Biochemist: How does a nanobody grip a surface where glutamates, which are costly to pull out of water, lie beside greasy aromatic rings? That is the problem posed by this site on an Agenet domain-containing protein from fabids.

The target is: MRFLKNQKVEVCSKEEGFAGSFYEATILNPLYINGNEVFYKVEYKNLLEENETEPLVENVPQNEIRPLPPPLSNESGFSVNELVDVFANDGWWFGRITGKRGSYFSVYFPTTCDHIEYHVSLLRPHQDWVEQKWISYK

The starting nanobody is: QVQLQESGGGLVQPGGSLRLSCAASGSTSSINAMGWYRQAPGKQREPVAISYFLGTPEYAEPVKGRFTISRDNAQNKVYLQMNSLKPEDTAVYYCWLRKPGGPYESWGQGTQVTVSS

Co-folded model of the target and the binder:
Amino acid sequence: MRFLKNQKVEVCSKEEGFAGSFYEATILNPLYINGNEVFYKVEYKNLLEENETEPLVENVPQNEIRPLPPPLSNESGFSVNELVDVFANDGWWFGRITGKRGSYFSVYFPTTCDHIEYHVSLLRPHQDWVEQKWISYK
Amino acid sequence: QVQLQESGGGLVQPGGSLRLSCAASGSTSSINAMGWYRQAPGKQREPVAISYFLGTPEYAEPVKGRFTISRDNAQNKVYLQMNSLKPEDTAVYYCWLRKPGGPYESWGQGTQVTVSS
């Protein structure tokens, strides 16, 4: 899988505490490391360097990167049991709809077993990137 | 850029309890993890308990079942409830946090916990 300069992507870190998260970034350039690993230098959309004034830039392994998911219509809203991502803590977090109250939805996060309510504007339909194909769950 | 303030340490008898608190201030956006490390005299600093933004807390084996970490993400605070304290829990306890993207860590100044009769 090869990513192009300026391509919008998401970083799916394998570091502990990031399970089910997706952080938006832009490809700056590839970096080829001796041996079998390919890295990309990325610039994050919503994360900052330690100085808190510049976007965070780091080298990320290719297997922790996916393309930006294609937009899906949510004109009918979200249904109970639908798989979603919630925008929180500057990234997208995988969860499942468990209830609705007006424009707010209760979301279950498998990693915490918590239910938290979010405004519909913070939700998107969940998609998986598997073997270079998008999988939609409606 | 982030400052951490611990409180709640002290002297306690074996079998007793203490509750440590830590507040983060300053540049508190995007905090992925908060938690506690400890350092006994003459020993290396070691992790005690880590709470993630979303995820199951992690505990060091010697404290499992006795210590409970909890986190208030809205106020950027973390708490450590320490029950059934033993003399080997005597240490300086440090609040710690991490932000995403590289080794962005911050440490508190530490609070002493002494378990002694």

Structural biologist: Every structure and binding effect I describe is computed, not measured. Numbering runs sequentially along each chain, without an antibody scheme. Each mutant is built on, and compared with, the best design so far, the incumbent.

Biochemist: Binder E58, in CDR2, sits near the like charge of target E16. Is E58R a good idea or a bad one for binding?

Structural biologist: Bad; predicted binding drops sharply. No reliable pose emerges, so the contacts cannot say why this plausible charge reversal fails here.

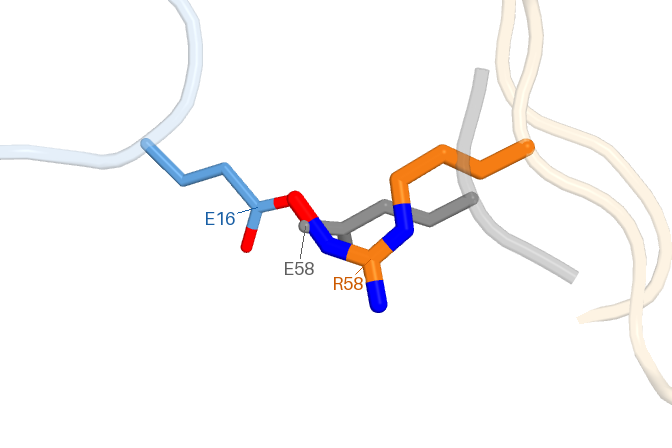
E58R beside target E16, with the old side chain gray, the new one orange and target residues blue. Each close-up shows one of several predicted models, with close polar atoms joined by dashes; the description keeps to bonds found in a majority of the models.

Biochemist: In CDR3, R98 pairs with target E15 and hydrogen-bonds to the E16 backbone, while P100 rests on target F18 and L47. Would R98Y/P100V bind any differently?

Structural biologist: Yes, far more weakly in the prediction, with no dependable placement. Losing the charge or the rigid proline could be responsible.

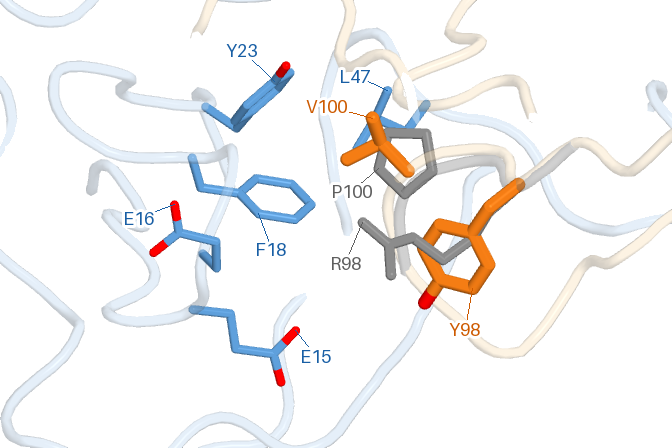
R98Y/P100V with target E15, E16, F18, Y23 and L47.

Biochemist: What is expected of P100I alone, at that same contact?

Structural biologist: Probably diminished binding, and again the pose is uncertain. Isoleucine is hydrophobic too, so proline may matter for shaping the loop. The starting design remains the incumbent.

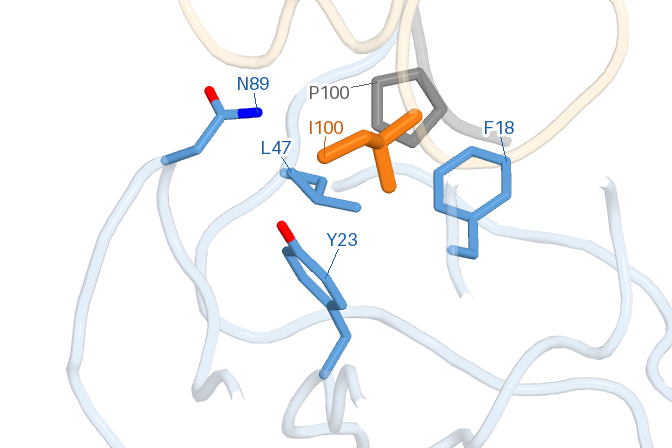
P100I with target F18, Y23, L47 and N89.

Biochemist: G55 in CDR2 grazes target T111 and T112. Y104 in CDR3 hydrogen-bonds to target E49 and lies against E50 and L56. Is G55A/Y104R a good idea or a bad one?

Structural biologist: Good; predicted affinity rises, making this the incumbent. R104 forms a salt bridge with target E50, bonds to the L48 backbone and still contacts L56. A55 remains peripheral, while binder L54 gains a backbone hydrogen bond to target T111. A cation plausibly suits this acidic loop, but either substitution could contribute.

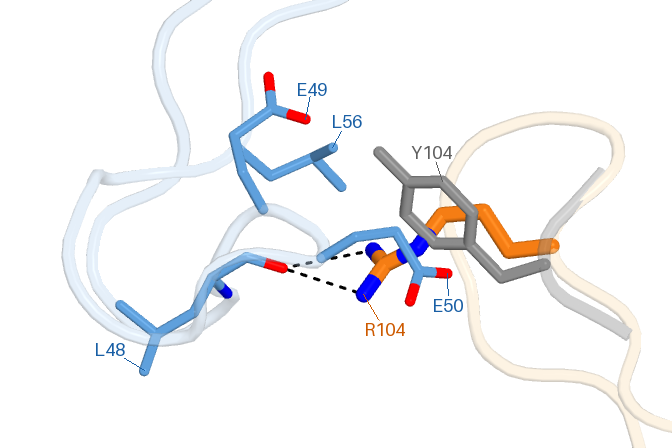
Y104R with target L48, E49, E50 and L56.

Biochemist: L54 in CDR2 also nestles against target W93, F109 and T112. Would L54M change binding?

Structural biologist: Yes, it is predicted to bind more strongly, and is carried forward. Methionine keeps the same partners and backbone bond; its flexible chain may simply fit the aromatic patch better.

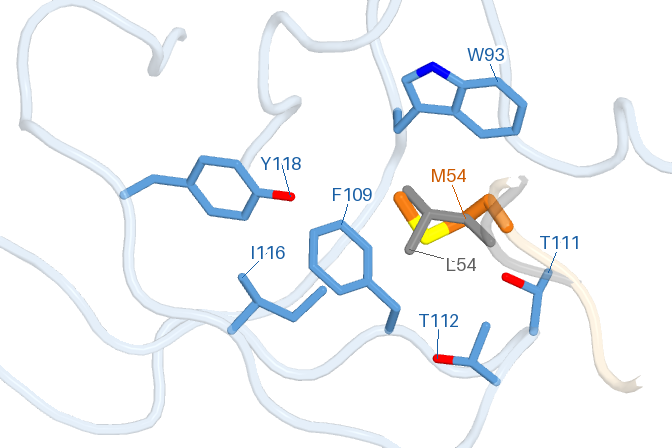
L54M with target W93, F109, T111, T112, I116 and Y118.

Biochemist: T28 in CDR1 makes no consistent target contact. What should we expect from T28I?

Structural biologist: Probably weaker binding. Isoleucine only brushes target E52, and binder R98 loses its packing against target E15. The contacts offer no clear link between those changes.

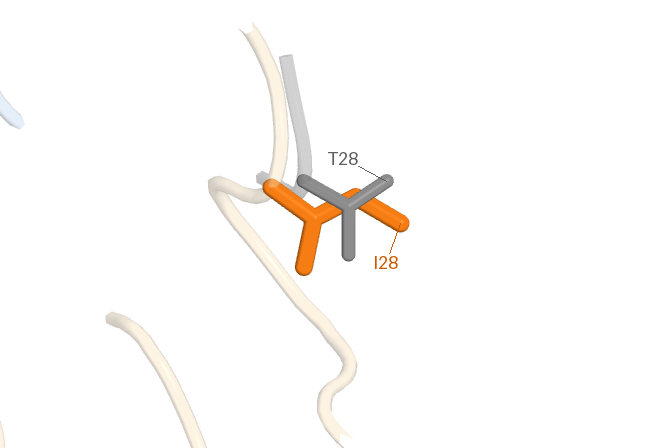
T28I, with no target residue near enough to draw.

Biochemist: In CDR2, Y52 lies against target E16 and G17, while T56 bonds backbone to backbone with target T111 and contacts T112. T28I/Y52F/T56I: good or bad?

Structural biologist: Bad; computed binding falls steeply. I28 stays clear and F52 keeps tyrosine's contacts, but I56 loses the backbone bond and merely skims both threonines. Binder R98 and R104 also lose packing on target E15 and L56, respectively. I suspect the missing bond, although T28I is already unfavorable alone.

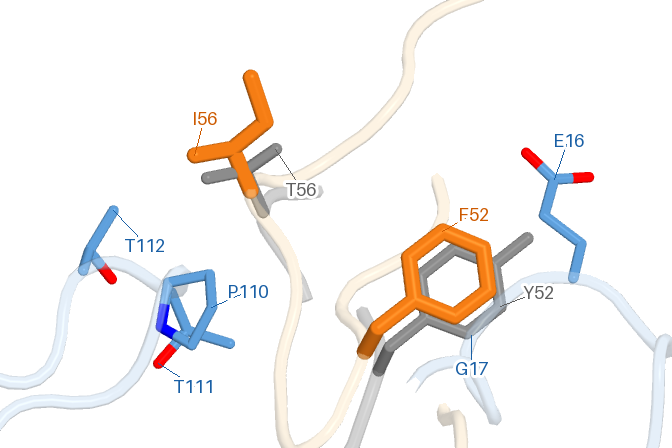
Y52F/T56I with target E16, G17, P110, T111 and T112.

Biochemist: The backbone of G102, in CDR3, hydrogen-bonds to target E58. Would T28I/Y52F/G102R bind differently from the incumbent?

Structural biologist: Yes, much more weakly, by prediction. I28 and F52 behave as before. R102 pairs with target E58, bonds to the L48 backbone and contacts E49, E50 and L56. Binder N32 and R104 gain polar contacts too. However, R104 loses its own bond to target L48, and binder S27 and M54 lose packing on target E52 and T112. The new contacts may come at the expense of the existing fit.

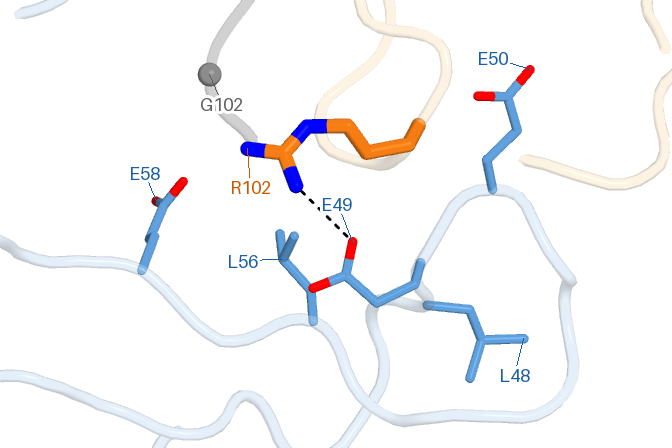
G102R with target L48, E49, E50, L56 and E58, the old binder laid onto the new pose.

Biochemist: What is the expected outcome of Y52F/E58R/G102R, at those positions facing target E16, G17 and E58?

Structural biologist: Probably improved binding; this becomes the incumbent. Binder R58 forms a salt bridge with target E16, F52 keeps its packing, and R102 just grazes target V57 and E58. Binder S29 gains a hydrogen bond to target E52. Replacing repulsion with attraction may help, but E58R alone fares badly in the starting design, so any benefit seems to depend on the other substitutions. This mutant also lacks T28I, so R58 cannot take sole credit for the contrast with the previous one.

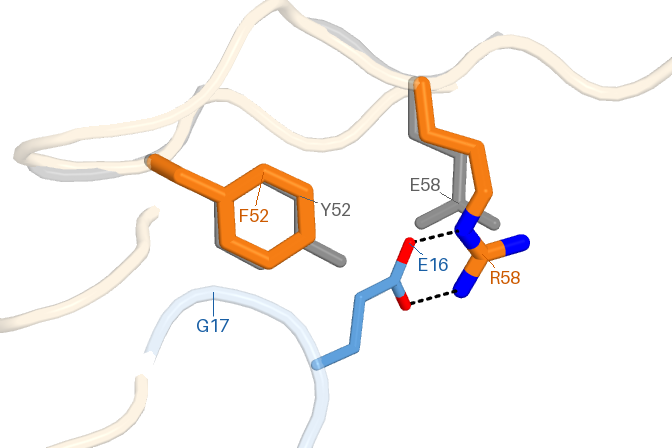
Y52F/E58R with target E16 and G17.

Biochemist: N32 in CDR1 touches target F18, and F53 in CDR2 covers target A88, N89 and W93. Is N32D/F53L a good move or a bad one?

Structural biologist: Bad; modelled binding drops. D32 still meets F18, but L53 retains only N89, and binder M54 and R98 lose some packing. Leucine may cover too little, or the added acid may be unwelcome on this acidic surface.

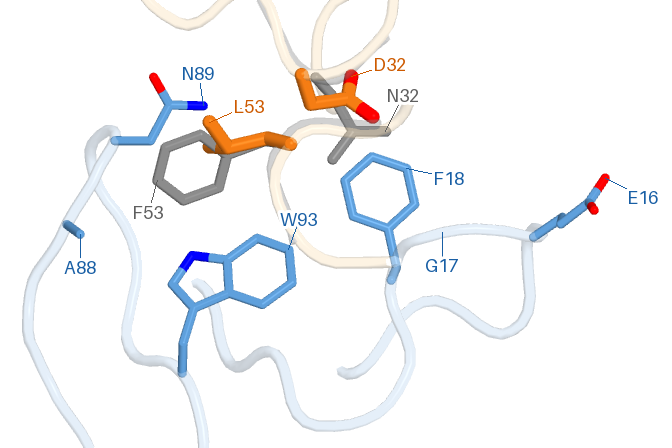
N32D/F53L with target E16, G17, F18, A88, N89 and W93.

Biochemist: Binder F53 and M54 both lean on target W93. Would F53Y/M54F make a difference?

Structural biologist: Yes, predicted binding weakens. Y53 keeps only target N89, while F54 contacts target A88, W93 and F109 but leaves T112. Binder K99 also loses its salt bridge to target E52. The neighboring rings may compete for space.

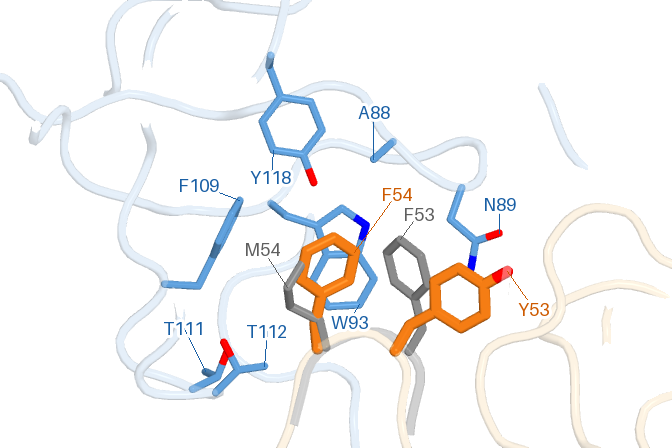
F53Y/M54F with target A88, N89, W93, F109, T111, T112 and Y118.

Biochemist: What do you expect when F53T replaces the ring lying on target A88, N89 and W93?

Structural biologist: Probably greatly diminished binding. Threonine scarcely reaches target N89 and T112, and seems too small and polar to cover the tryptophan.

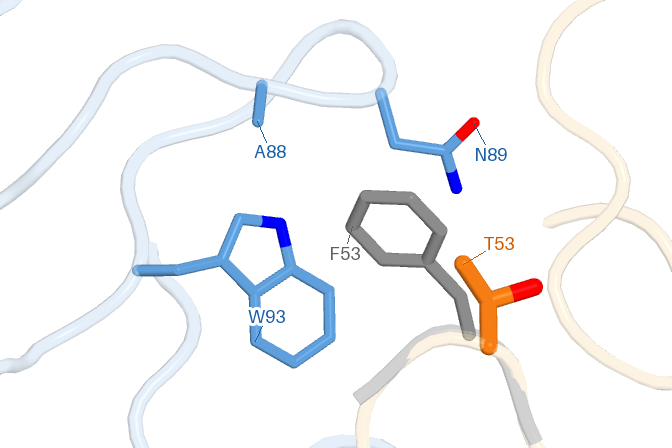
F53T with target A88, N89 and W93.

Biochemist: Back to binder N32, against target F18. Is N32V good or bad for binding?

Structural biologist: Bad, with a large predicted loss. Valine keeps F18 and adds target W93, but binder F53 leaves target A88, and the CDR1 hydrogen bonds to target E50 and E52 rearrange. A branched side chain here may disturb its neighbors.

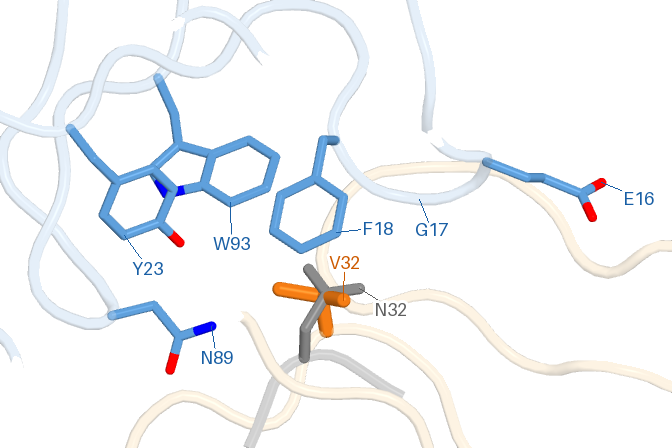
N32V with target E16, G17, F18, Y23, N89 and W93.

Biochemist: Binder R58 pairs with target E16, R102 skims target V57 and E58, and R104 has no stable partner in this incumbent. Would R58K/R102P/R104E alter binding?

Structural biologist: Yes, it is computed to be far weaker. K58 preserves the salt bridge, P102 meets target L56, and E104 has no steady partner. Binder S27, S29 and K99 lose polar contacts with target E50 and E52. Less positive charge near that acidic loop could explain it, as could proline's constraint on the backbone.

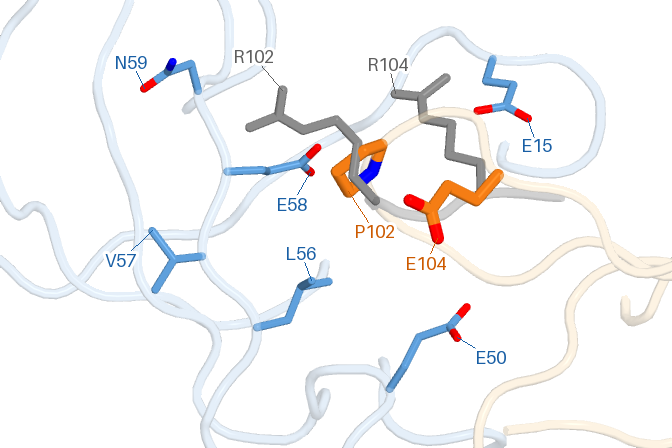
R102P/R104E with target E15, E50, L56, V57, E58 and N59.

Biochemist: What is the likely outcome of F53A, which puts a methyl where the ring meets target A88, N89 and W93?

Structural biologist: Much poorer predicted binding. Alanine hardly touches N89, binder I31 loses its backbone bond to that residue, and binder P100 leaves target Y23. The ring may help seat the other loops.

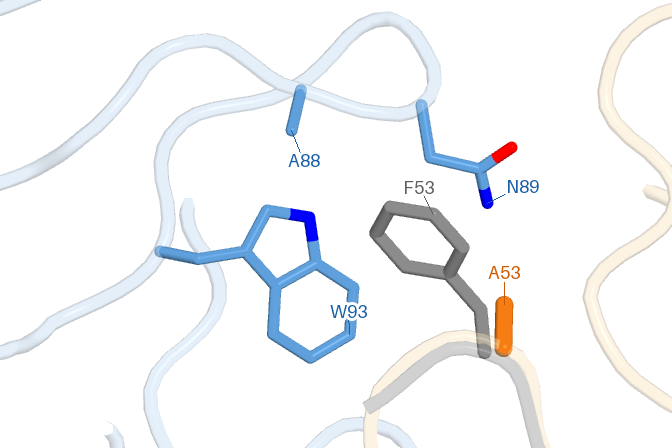
F53A with target A88, N89 and W93.

Biochemist: Binder M54 spans target W93, F109 and T112. Is M54F by itself a good idea or a bad one?

Structural biologist: Bad; expected affinity falls. F54 keeps the aromatic contacts and backbone bond but loses T112, and binder F53 loses target A88. A rigid ring probably fits less comfortably than methionine.

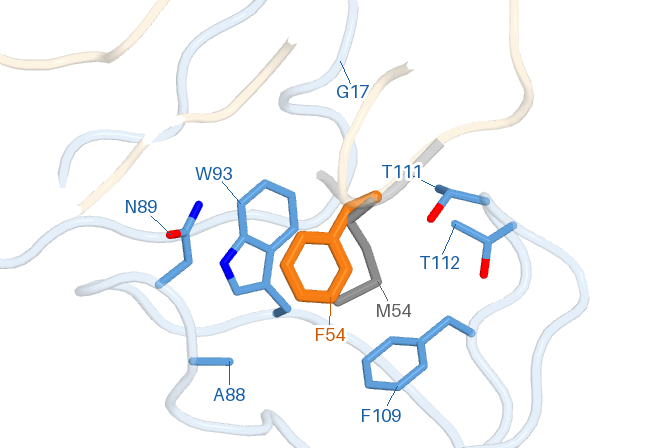
M54F with target G17, A88, N89, W93, F109, T111 and T112.

Biochemist: S30 in CDR1 hydrogen-bonds to target D90, binder F52 rests on target E16 and G17, and F53 occupies the patch around target W93. Would S30D/F52Y/F53R bind differently?

Structural biologist: Yes, far more weakly in the prediction, and without a trustworthy pose. Placing an acid beside D90 and a charge on the hydrophobic patch could both hurt, but the effects cannot be separated.

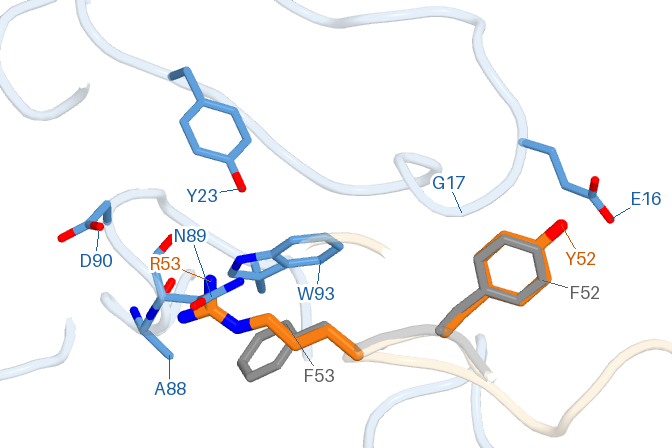
F52Y/F53R laid onto the earlier design's pose, with target E16, G17, Y23, A88, N89, D90 and W93.

Biochemist: Which design comes out best overall?

Structural biologist: The one carrying Y52F/L54M/G55A/E58R/G102R/Y104R. It is predicted to bind far better than the start, with a confidently modelled interface.

Its sequence is: QVQLQESGGGLVQPGGSLRLSCAASGSTSSINAMGWYRQAPGKQREPVAISFFMATPRYAEPVKGRFTISRDNAQNKVYLQMNSLKPEDTAVYYCWLRKPGRPRESWGQGTQVTVSS

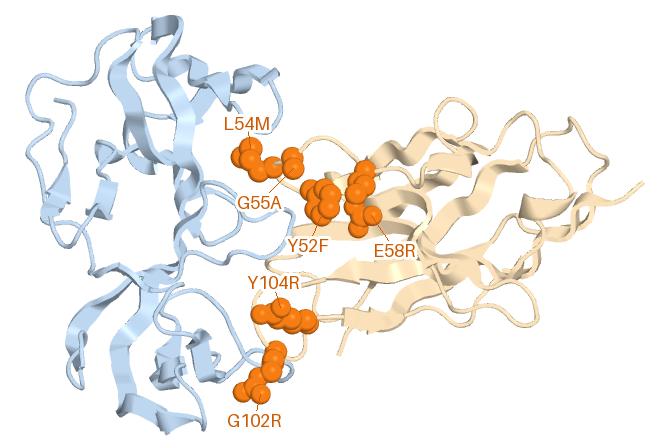
The whole final complex, with the target pale blue, the binder pale orange and side chains that differ from the start as orange spheres.

Biochemist: So what does this target want from a binder?

Structural biologist: The predictions favor a closely fitted hydrophobic CDR2: phenylalanine at 53 over target A88, N89 and W93, and flexible methionine at 54 against target W93, F109 and T112. Backbone bonds from binder M54 and T56 hold target T111, while binder N32 and P100 meet target F18.

Around that center they favor complementary charges, with binder R98, K99 and R58 facing target E15, E52 and E16, respectively, though R58 is favored only alongside other substitutions. The CDR1 serines add hydrogen bonds to target E50, E52 and D90. Arginines at binder 102 and 104 may supply general attraction without fixed partners.

They disfavor smaller or more polar side chains at binder 53, phenylalanine at 54, valine at 32, and isoleucine at 28 or 100. Every mutant adding an acid also fares worse, though each carries other substitutions. Above all, the predictions favor preserving the fit around target F18 and W93 over collecting extra contacts.